Designing a minibinder against a Chloroflexota response regulator

The site on this response regulator from Chloroflexota poses a problem of mixed chemistry. Greasy isoleucine, valine and methionine side chains sit among acidic aspartates, next to a loop carrying proline and phenylalanine. A binder has to cover nonpolar surface without leaving nearby charges stranded. All structures and outcomes here come from computer prediction, and none has been measured.

Target sequence: MTDTLRRVMIVDDDIIMHDVMKMMLQPKFDLRLCFNVKQAREALAKWVPDVICVDLMMPGENGLVLLQYARELPDLEHVPFIVISATSDENFFNEARRLGATSLLFKPFSRIDLIRAIETALELPDV

Starting binder, 89 residues: LEEELKEIYKIVKAALGQGESPEEYYEVLFKAMKNRLREIRREISKSKEGSKEWKRLAKLYEELLKYLIEEWDKFTAYMKEERRKRGLQ

Predicted structure:
Amino acid sequence: MTDTLRRVMIVDDDIIMHDVMKMMLQPKFDLRLCFNVKQAREALAKWVPDVICVDLMMPGENGLVLLQYARELPDLEHVPFIVISATSDENFFNEARRLGATSLLFKPFSRIDLIRAIETALELPDV
Amino acid sequence: LEEELKEIYKIVKAALGQGESPEEYYEVLFKAMKNRLREIRREISKSKEGSKEWKRLAKLYEELLKYLIEEWDKFTAYMKEERRKRGLQ
């Protein structure tokens, strides 16, 4: 009957990227924006997203730490992860795929690229 | 907005020499634009919410952010073409 916006978590340490991604994605999605892995873990305790977009390289814990955390929890293990990176470091991308990343998105990316990645992730089969 | 862009391009020109690649140009441009956006955010936080100055700064922030996204889209198009040329066709 009523449409509920799909929930997208954005994890990136750069406040300007938060504002960029808000402008690209709103009002299409219900957004939660986190600056680091610690904030993301705290938010996940209270709010389960339909997809997570996490920047790979952040100060402190990198984005793969969050991916690994989610894959070990029954409530989160199936949530799609889009791993975003400014670098094409193959070692990090290989590790992301091994840990169960749904897709990889290279910076720079357009609004269309970002929305397509999210929509594709949302259409994945449950099992 | 024009005054902000003139200052940003002045910084970009000073940071770049001659013969810079488009990749170098965009990286310097985005760094300068992001730095300016962060400065404006700090000025907004110091201003009284809803004041004339706050509203002026908020509008400036939005305009510069839109400009950044437009340049980001140009760089994205450039990089997609470069990836195609490098054999990722």

At the start, the binder's second helix lies against target residues Asp14, Ile15, Ile16 and Asp19. Its third helix runs from the target's Asp19, Val20 and Met23 across the loop from Lys107 to Ser110. Each mutant is made from the best design so far and compared with it.

Is L65Q+I69R predicted to weaken binding? Yes, greatly. Binder Leu65 and Ile69, on the third helix, both cover target Val20 and Met23. Gln65 finds no lasting contact, Arg69 moves to target Pro108, and the binder docks differently. Polar side chains probably suit this greasy patch poorly.

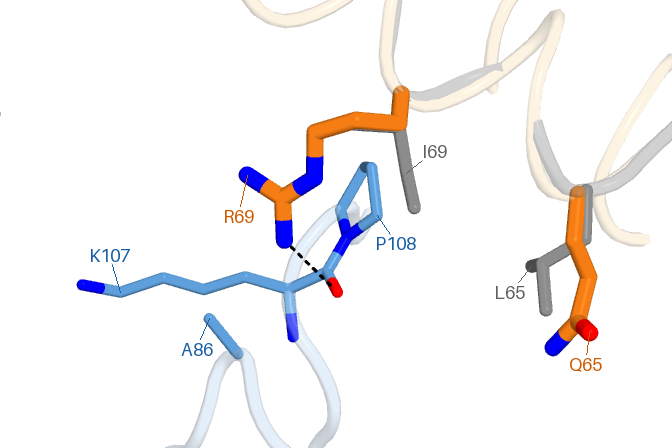
L65Q+I69R near target Ala86, Lys107 and Pro108, with the old binder laid onto the new pose, old side chains gray, new ones orange and target residues blue. These views use one predicted model apiece and draw its polar contacts as dashes; the text goes by what most predictions agree on, which may be fewer bonds.

What does R41Y+F75K+R83K do to predicted affinity? It lowers it. On the binder's second helix, Tyr41 still touches target Ile15 but cannot form the arginine's salt bridge to Asp19. Binder Lys75 keeps the contact with target Pro108, while Lys83 drifts from the loop and binder Thr76 and Met79 release that proline. Either end of the interface could be responsible.

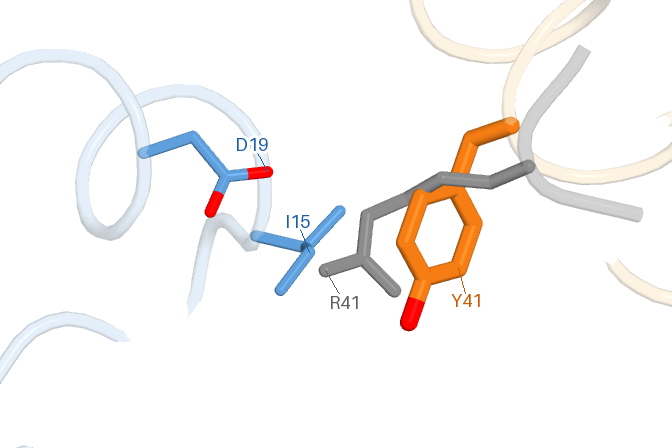
R41Y beside target Ile15 and Asp19.

True or false: R38Q+L65I+I69V is expected to outperform the best design so far. False, it falls far behind. Binder Gln38 stays on target Ile16 but gives up the salt bridge to Asp14. Binder Ile65 loses target Val20, though Val69 keeps it and adds Met24. The nonpolar replacements are mild, so the lost charge pair is a plausible cause.

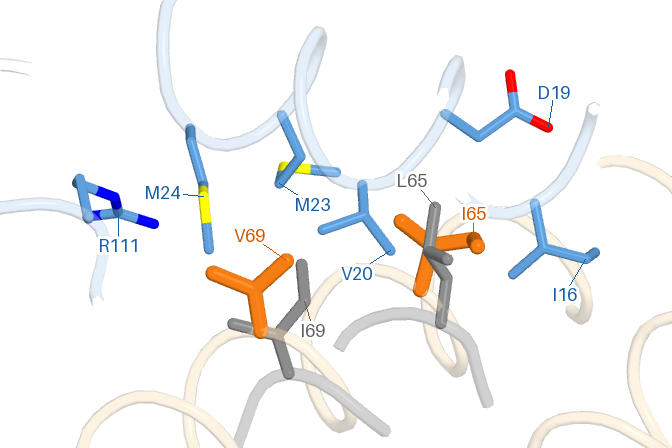
L65I+I69V among target Asp19, Val20, Met23 and Met24.

How does E62L+L68F+W72Y bind compared with the best design so far? It is predicted to bind more tightly, and all three replacements carry forward. Binder Phe68 rests on target Val20, which the leucine only grazed. Tyr72 gives up the tryptophan's contact with target Lys107 and its hydrogen bond to the Phe109 backbone, but keeps Pro108 and Phe109 and adds Met17. Binder Leu62, like the glutamate, hardly reaches target Met23. The two rings may fit the nonpolar surface better, though neither is tested alone.

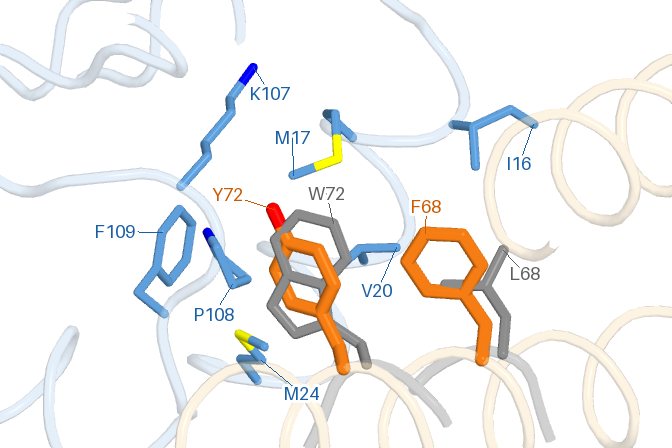
L68F+W72Y with target Met17, Val20, Pro108 and Phe109.

Does K10R+Q18G weaken binding in the prediction? No, binding looks unaffected, and the replacements are not kept. Binder positions 10, on the first helix, and 18, in a loop, have no lasting target contact before or after.

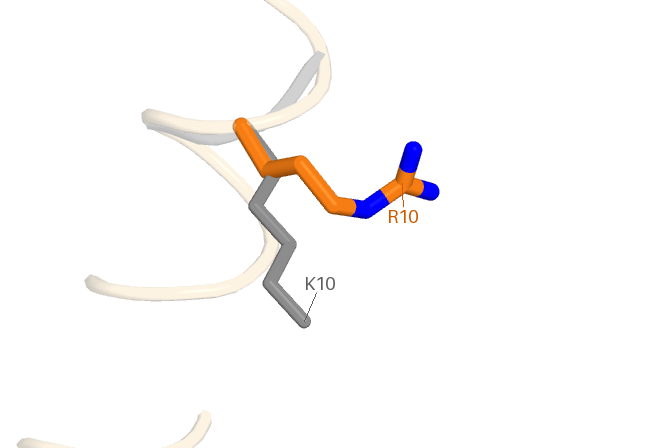
K10R, with no target residue close enough to draw.

Say what R41Q+L65D+D73F does to computed affinity. It lowers it sharply, and no reliable pose emerges, so the new contacts are unknown. Binder Arg41 and Leu65 had both engaged target Asp19, while binder Asp73 only skimmed Ser110 and Arg111. Removing a positive charge and adding a negative one near Asp19 could well cause repulsion.

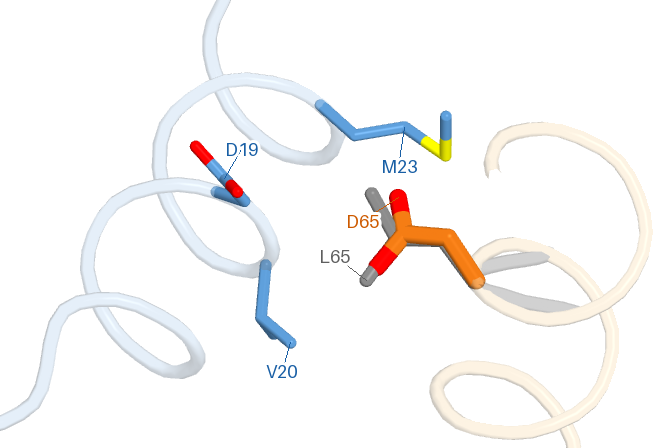
L65D laid onto the earlier design's pose, near target Asp19, Val20 and Met23.

True or false: K6R+A77V would beat the best design so far in predicted binding. False, the two about tie, so nothing is carried forward. Neither binder position holds the target with either side chain, even though 77 lies on the third helix.

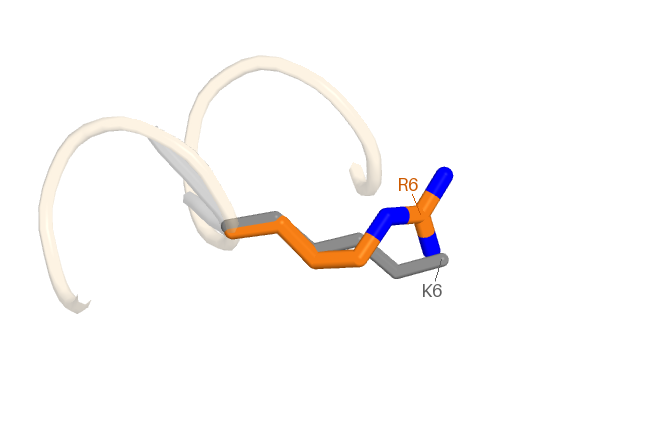
K6R, with no target residue within drawing range.

Describe the modelled binding of K34V+L37Y+Y61K relative to the best design so far. It is much weaker. Binder Val34 merely touches target Asp14, where the lysine made a salt bridge and also covered Ile16 and Met17. Binder Lys61 loses the tyrosine's hydrogen bond to target Asp19. Tyr37 supplies a new one while staying on Ile16, but this apparently cannot make up for the losses.

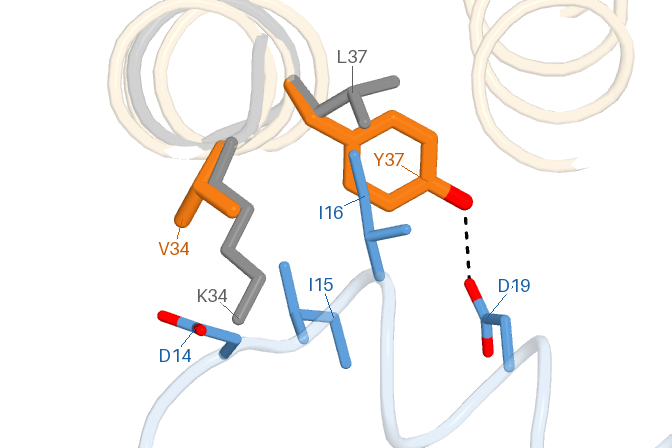
K34V+L37Y near target Asp14, Ile16 and Asp19, with the old binder laid onto the new pose.

Should R41K+L65I+I69A be expected to weaken binding? Yes, it should. Binder Lys41 preserves the salt bridge to target Asp19, and Ile65 keeps the leucine's partners. Ala69, however, scarcely reaches target Val20, whereas the isoleucine covered Val20, Met23 and Met24. That lost cover is the likeliest explanation.

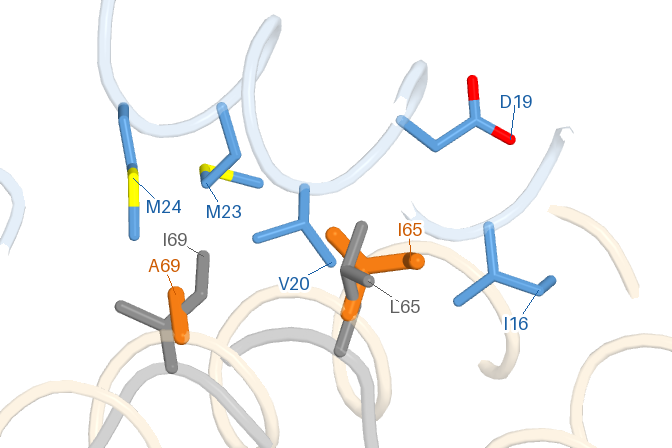
L65I+I69A facing target Val20, Met23 and Met24.

What happens to predicted affinity with D73E+T76A? It rises, and this mutant becomes the best design so far. Binder Glu73, one carbon longer than the loosely placed aspartate, lies against target Ser110 and hydrogen bonds to the Arg111 backbone. Binder Ala76 trades the threonine's Ser110 contact and its hydrogen bond to the Phe109 backbone for a seat on target Pro108 and Phe109. A small side chain may let the helix settle against the loop, but the credit belongs to the pair.

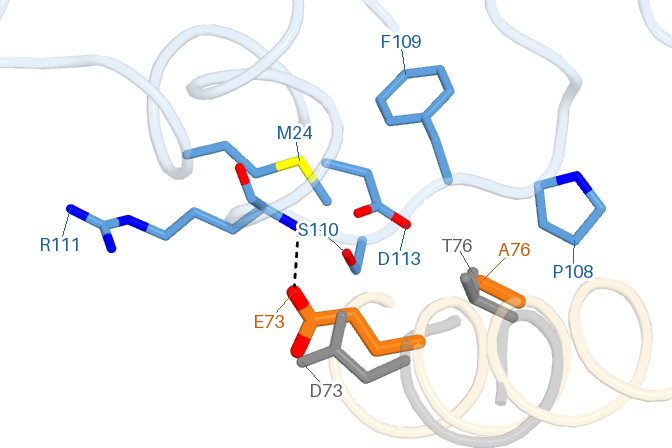
D73E+T76A along target Pro108, Phe109, Ser110 and Arg111.

True or false: K66S+Y72G is predicted to bind better than the best design so far. False, it underperforms. Binder Ser66 largely loses the lysine's contact with target Met23. Gly72 removes the ring that spanned target Met17, Pro108 and Phe109, probably leaving a gap, and glycine also tends to loosen a helix.

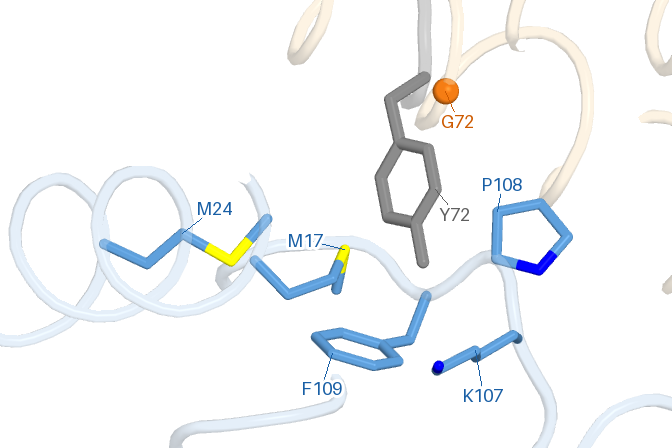
Y72G opposite target Met17, Pro108 and Phe109.

How does K6R+Y61H compare with the best design so far? It is expected to bind about equally and is not adopted. Binder His61 lies against target Asp19 and hydrogen bonds to it, as the tyrosine does, so either polar ring seems to serve. Binder position 6 stays off the interface.

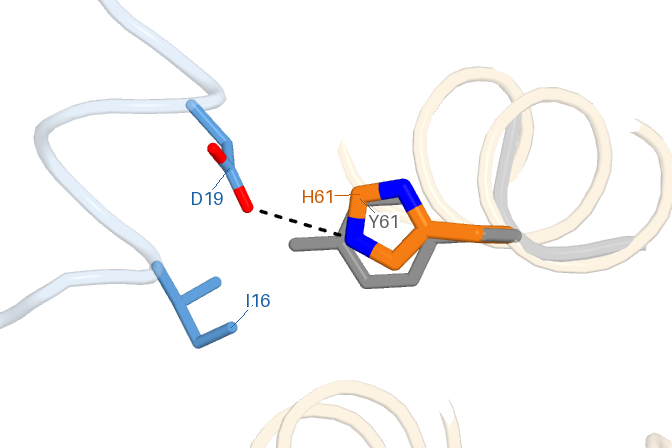
Y61H beside target Ile16 and Asp19.

Does R38Y+L65K weaken modelled binding? Yes, it does. Binder Tyr38 adds a contact with target Ile15 but turns the Asp14 salt bridge into a hydrogen bond. Binder Lys65 keeps the leucine's contacts with target Asp19 and Met23 without forming a salt bridge. The pair may suffer from removing a paired charge and placing an unpaired one by nonpolar surface.

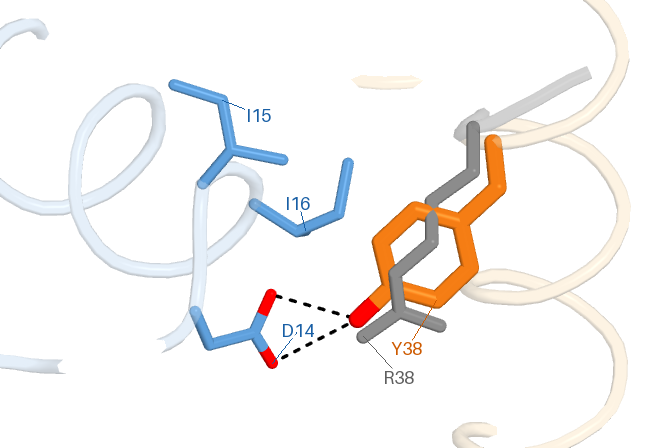
R38Y near target Asp14, Ile15 and Ile16.

Say what K34L+Y72V does to expected affinity. It lowers it. Binder Leu34 keeps target Ile16 but cannot pair with Asp14. Binder Val72 loses target Met17 and only brushes Pro108 and Phe109, which suggests it is too short to stand in for the ring.

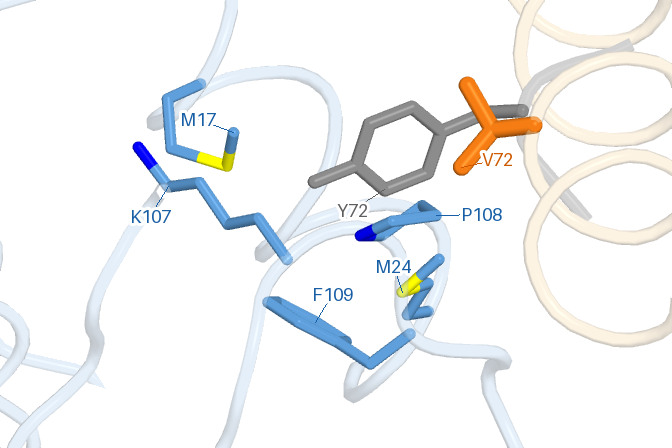
Y72V opposite target Met17, Pro108 and Phe109.

True or false: K34L+R41F would outdo the best design so far in computed binding. False, it trails by a wide margin. Binder Leu34 and Phe41 retain target Ile16 and Ile15 respectively, but the salt bridges to Asp14 and Asp19 both vanish. Nonpolar contact alone appears insufficient along this acidic edge.

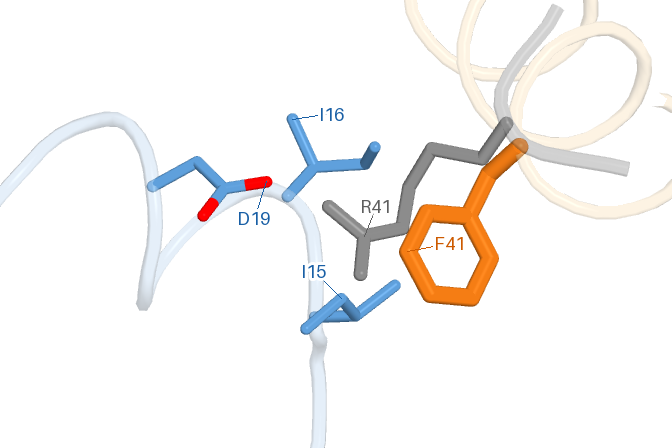
R41F near target Ile15, Ile16 and Asp19.

Describe how L65F+A76K binds next to the best design so far. It is predicted to bind far more weakly. Binder Phe65 adds target Val20, and Lys76 adds Ser110 and a salt bridge to Asp113. Yet binder Tyr72 loses target Met17 and Phe109, and binder Lys66 loses Met23. The bulkier side chains may prop the helix away from its other partners.

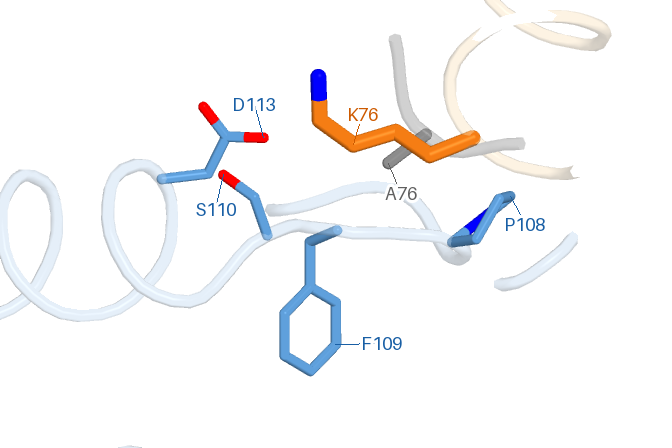
A76K by target Pro108, Phe109, Ser110 and Asp113.

Is A76I+R83V predicted to weaken binding? Yes, severely. Binder Ile76 adds target Ser110, but Tyr72 again leaves Met17 and Phe109, and binder Met79 leaves Pro108. Binder Val83 also loses the arginine's contact with target Phe106. The recurring shift of Tyr72 suggests crowding at position 76.

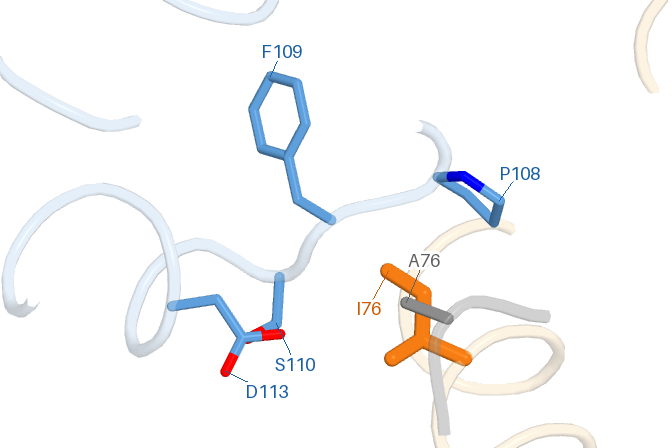
A76I against target Pro108, Phe109 and Ser110.

What does L65I+Y72K do to modelled affinity? It lowers it. Binder Ile65 keeps target Met23 but loses Asp19. Binder Lys72 loses target Phe109 and only grazes Met17 and Pro108, so a flexible, charged chain seems a poor substitute for a flat ring.

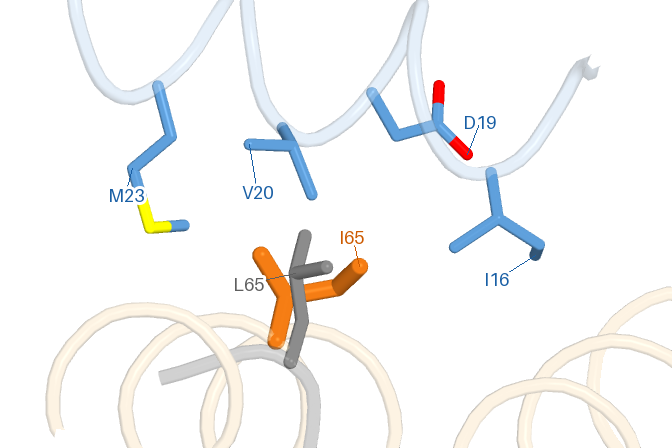
L65I near target Asp19, Val20 and Met23.

True or false: Y61H+L62V+Q89N is expected to surpass the best design so far. False, they come out about level, and the mutant is not kept. Binder His61 again preserves the hydrogen bond to target Asp19. Position 62 remains at the fringe of target Met23, and the binder's terminal residue 89 stays clear of the interface.

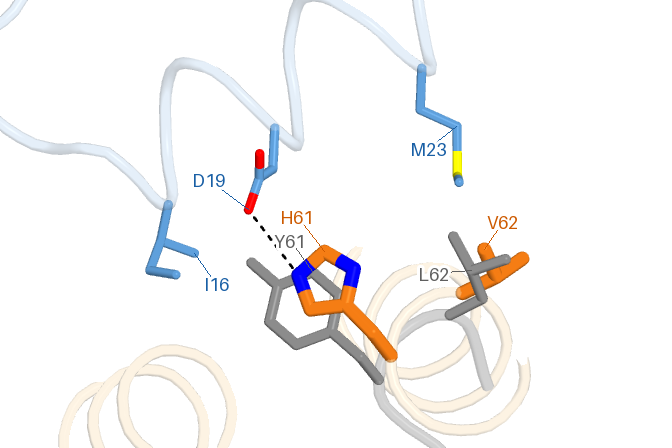
Y61H+L62V near target Asp19 and Met23.

The best design overall carries E62L+L68F+W72Y+D73E+T76A. It is predicted to bind better than the starting design, with a confidently modelled interface.

Final sequence: LEEELKEIYKIVKAALGQGESPEEYYEVLFKAMKNRLREIRREISKSKEGSKEWKRLAKLYLELLKYFIEEYEKFAAYMKEERRKRGLQ

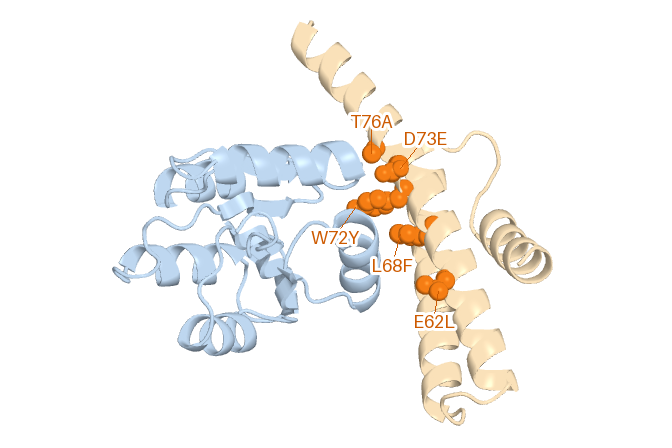
The final complex, with the target pale blue, the binder pale orange and side chains that differ from the start shown as orange spheres.

Because every mutant combines replacements, preferences at single positions are inferences. Along the target's acidic edge, the predictions favor positive side chains at binder positions 34 and 38 for Asp14 and at 41 for Asp19, with tyrosine or histidine at 61 also bonding to Asp19. Over target Ile16, Val20 and Met23, they favor the binder's nonpolar Leu37, Leu65, Phe68 and Ile69. At the target loop, they favor an aromatic ring at 72 bridging Met17 to Pro108 and Phe109, glutamate at 73 for the Arg111 backbone, and a small residue at 76.

The predictions argue against trading the salt bridges for neutral contacts, putting polar groups at binder positions 65 and 69, shrinking 69, removing the ring at 72 or enlarging 76. Replacements away from the interface make little predicted difference.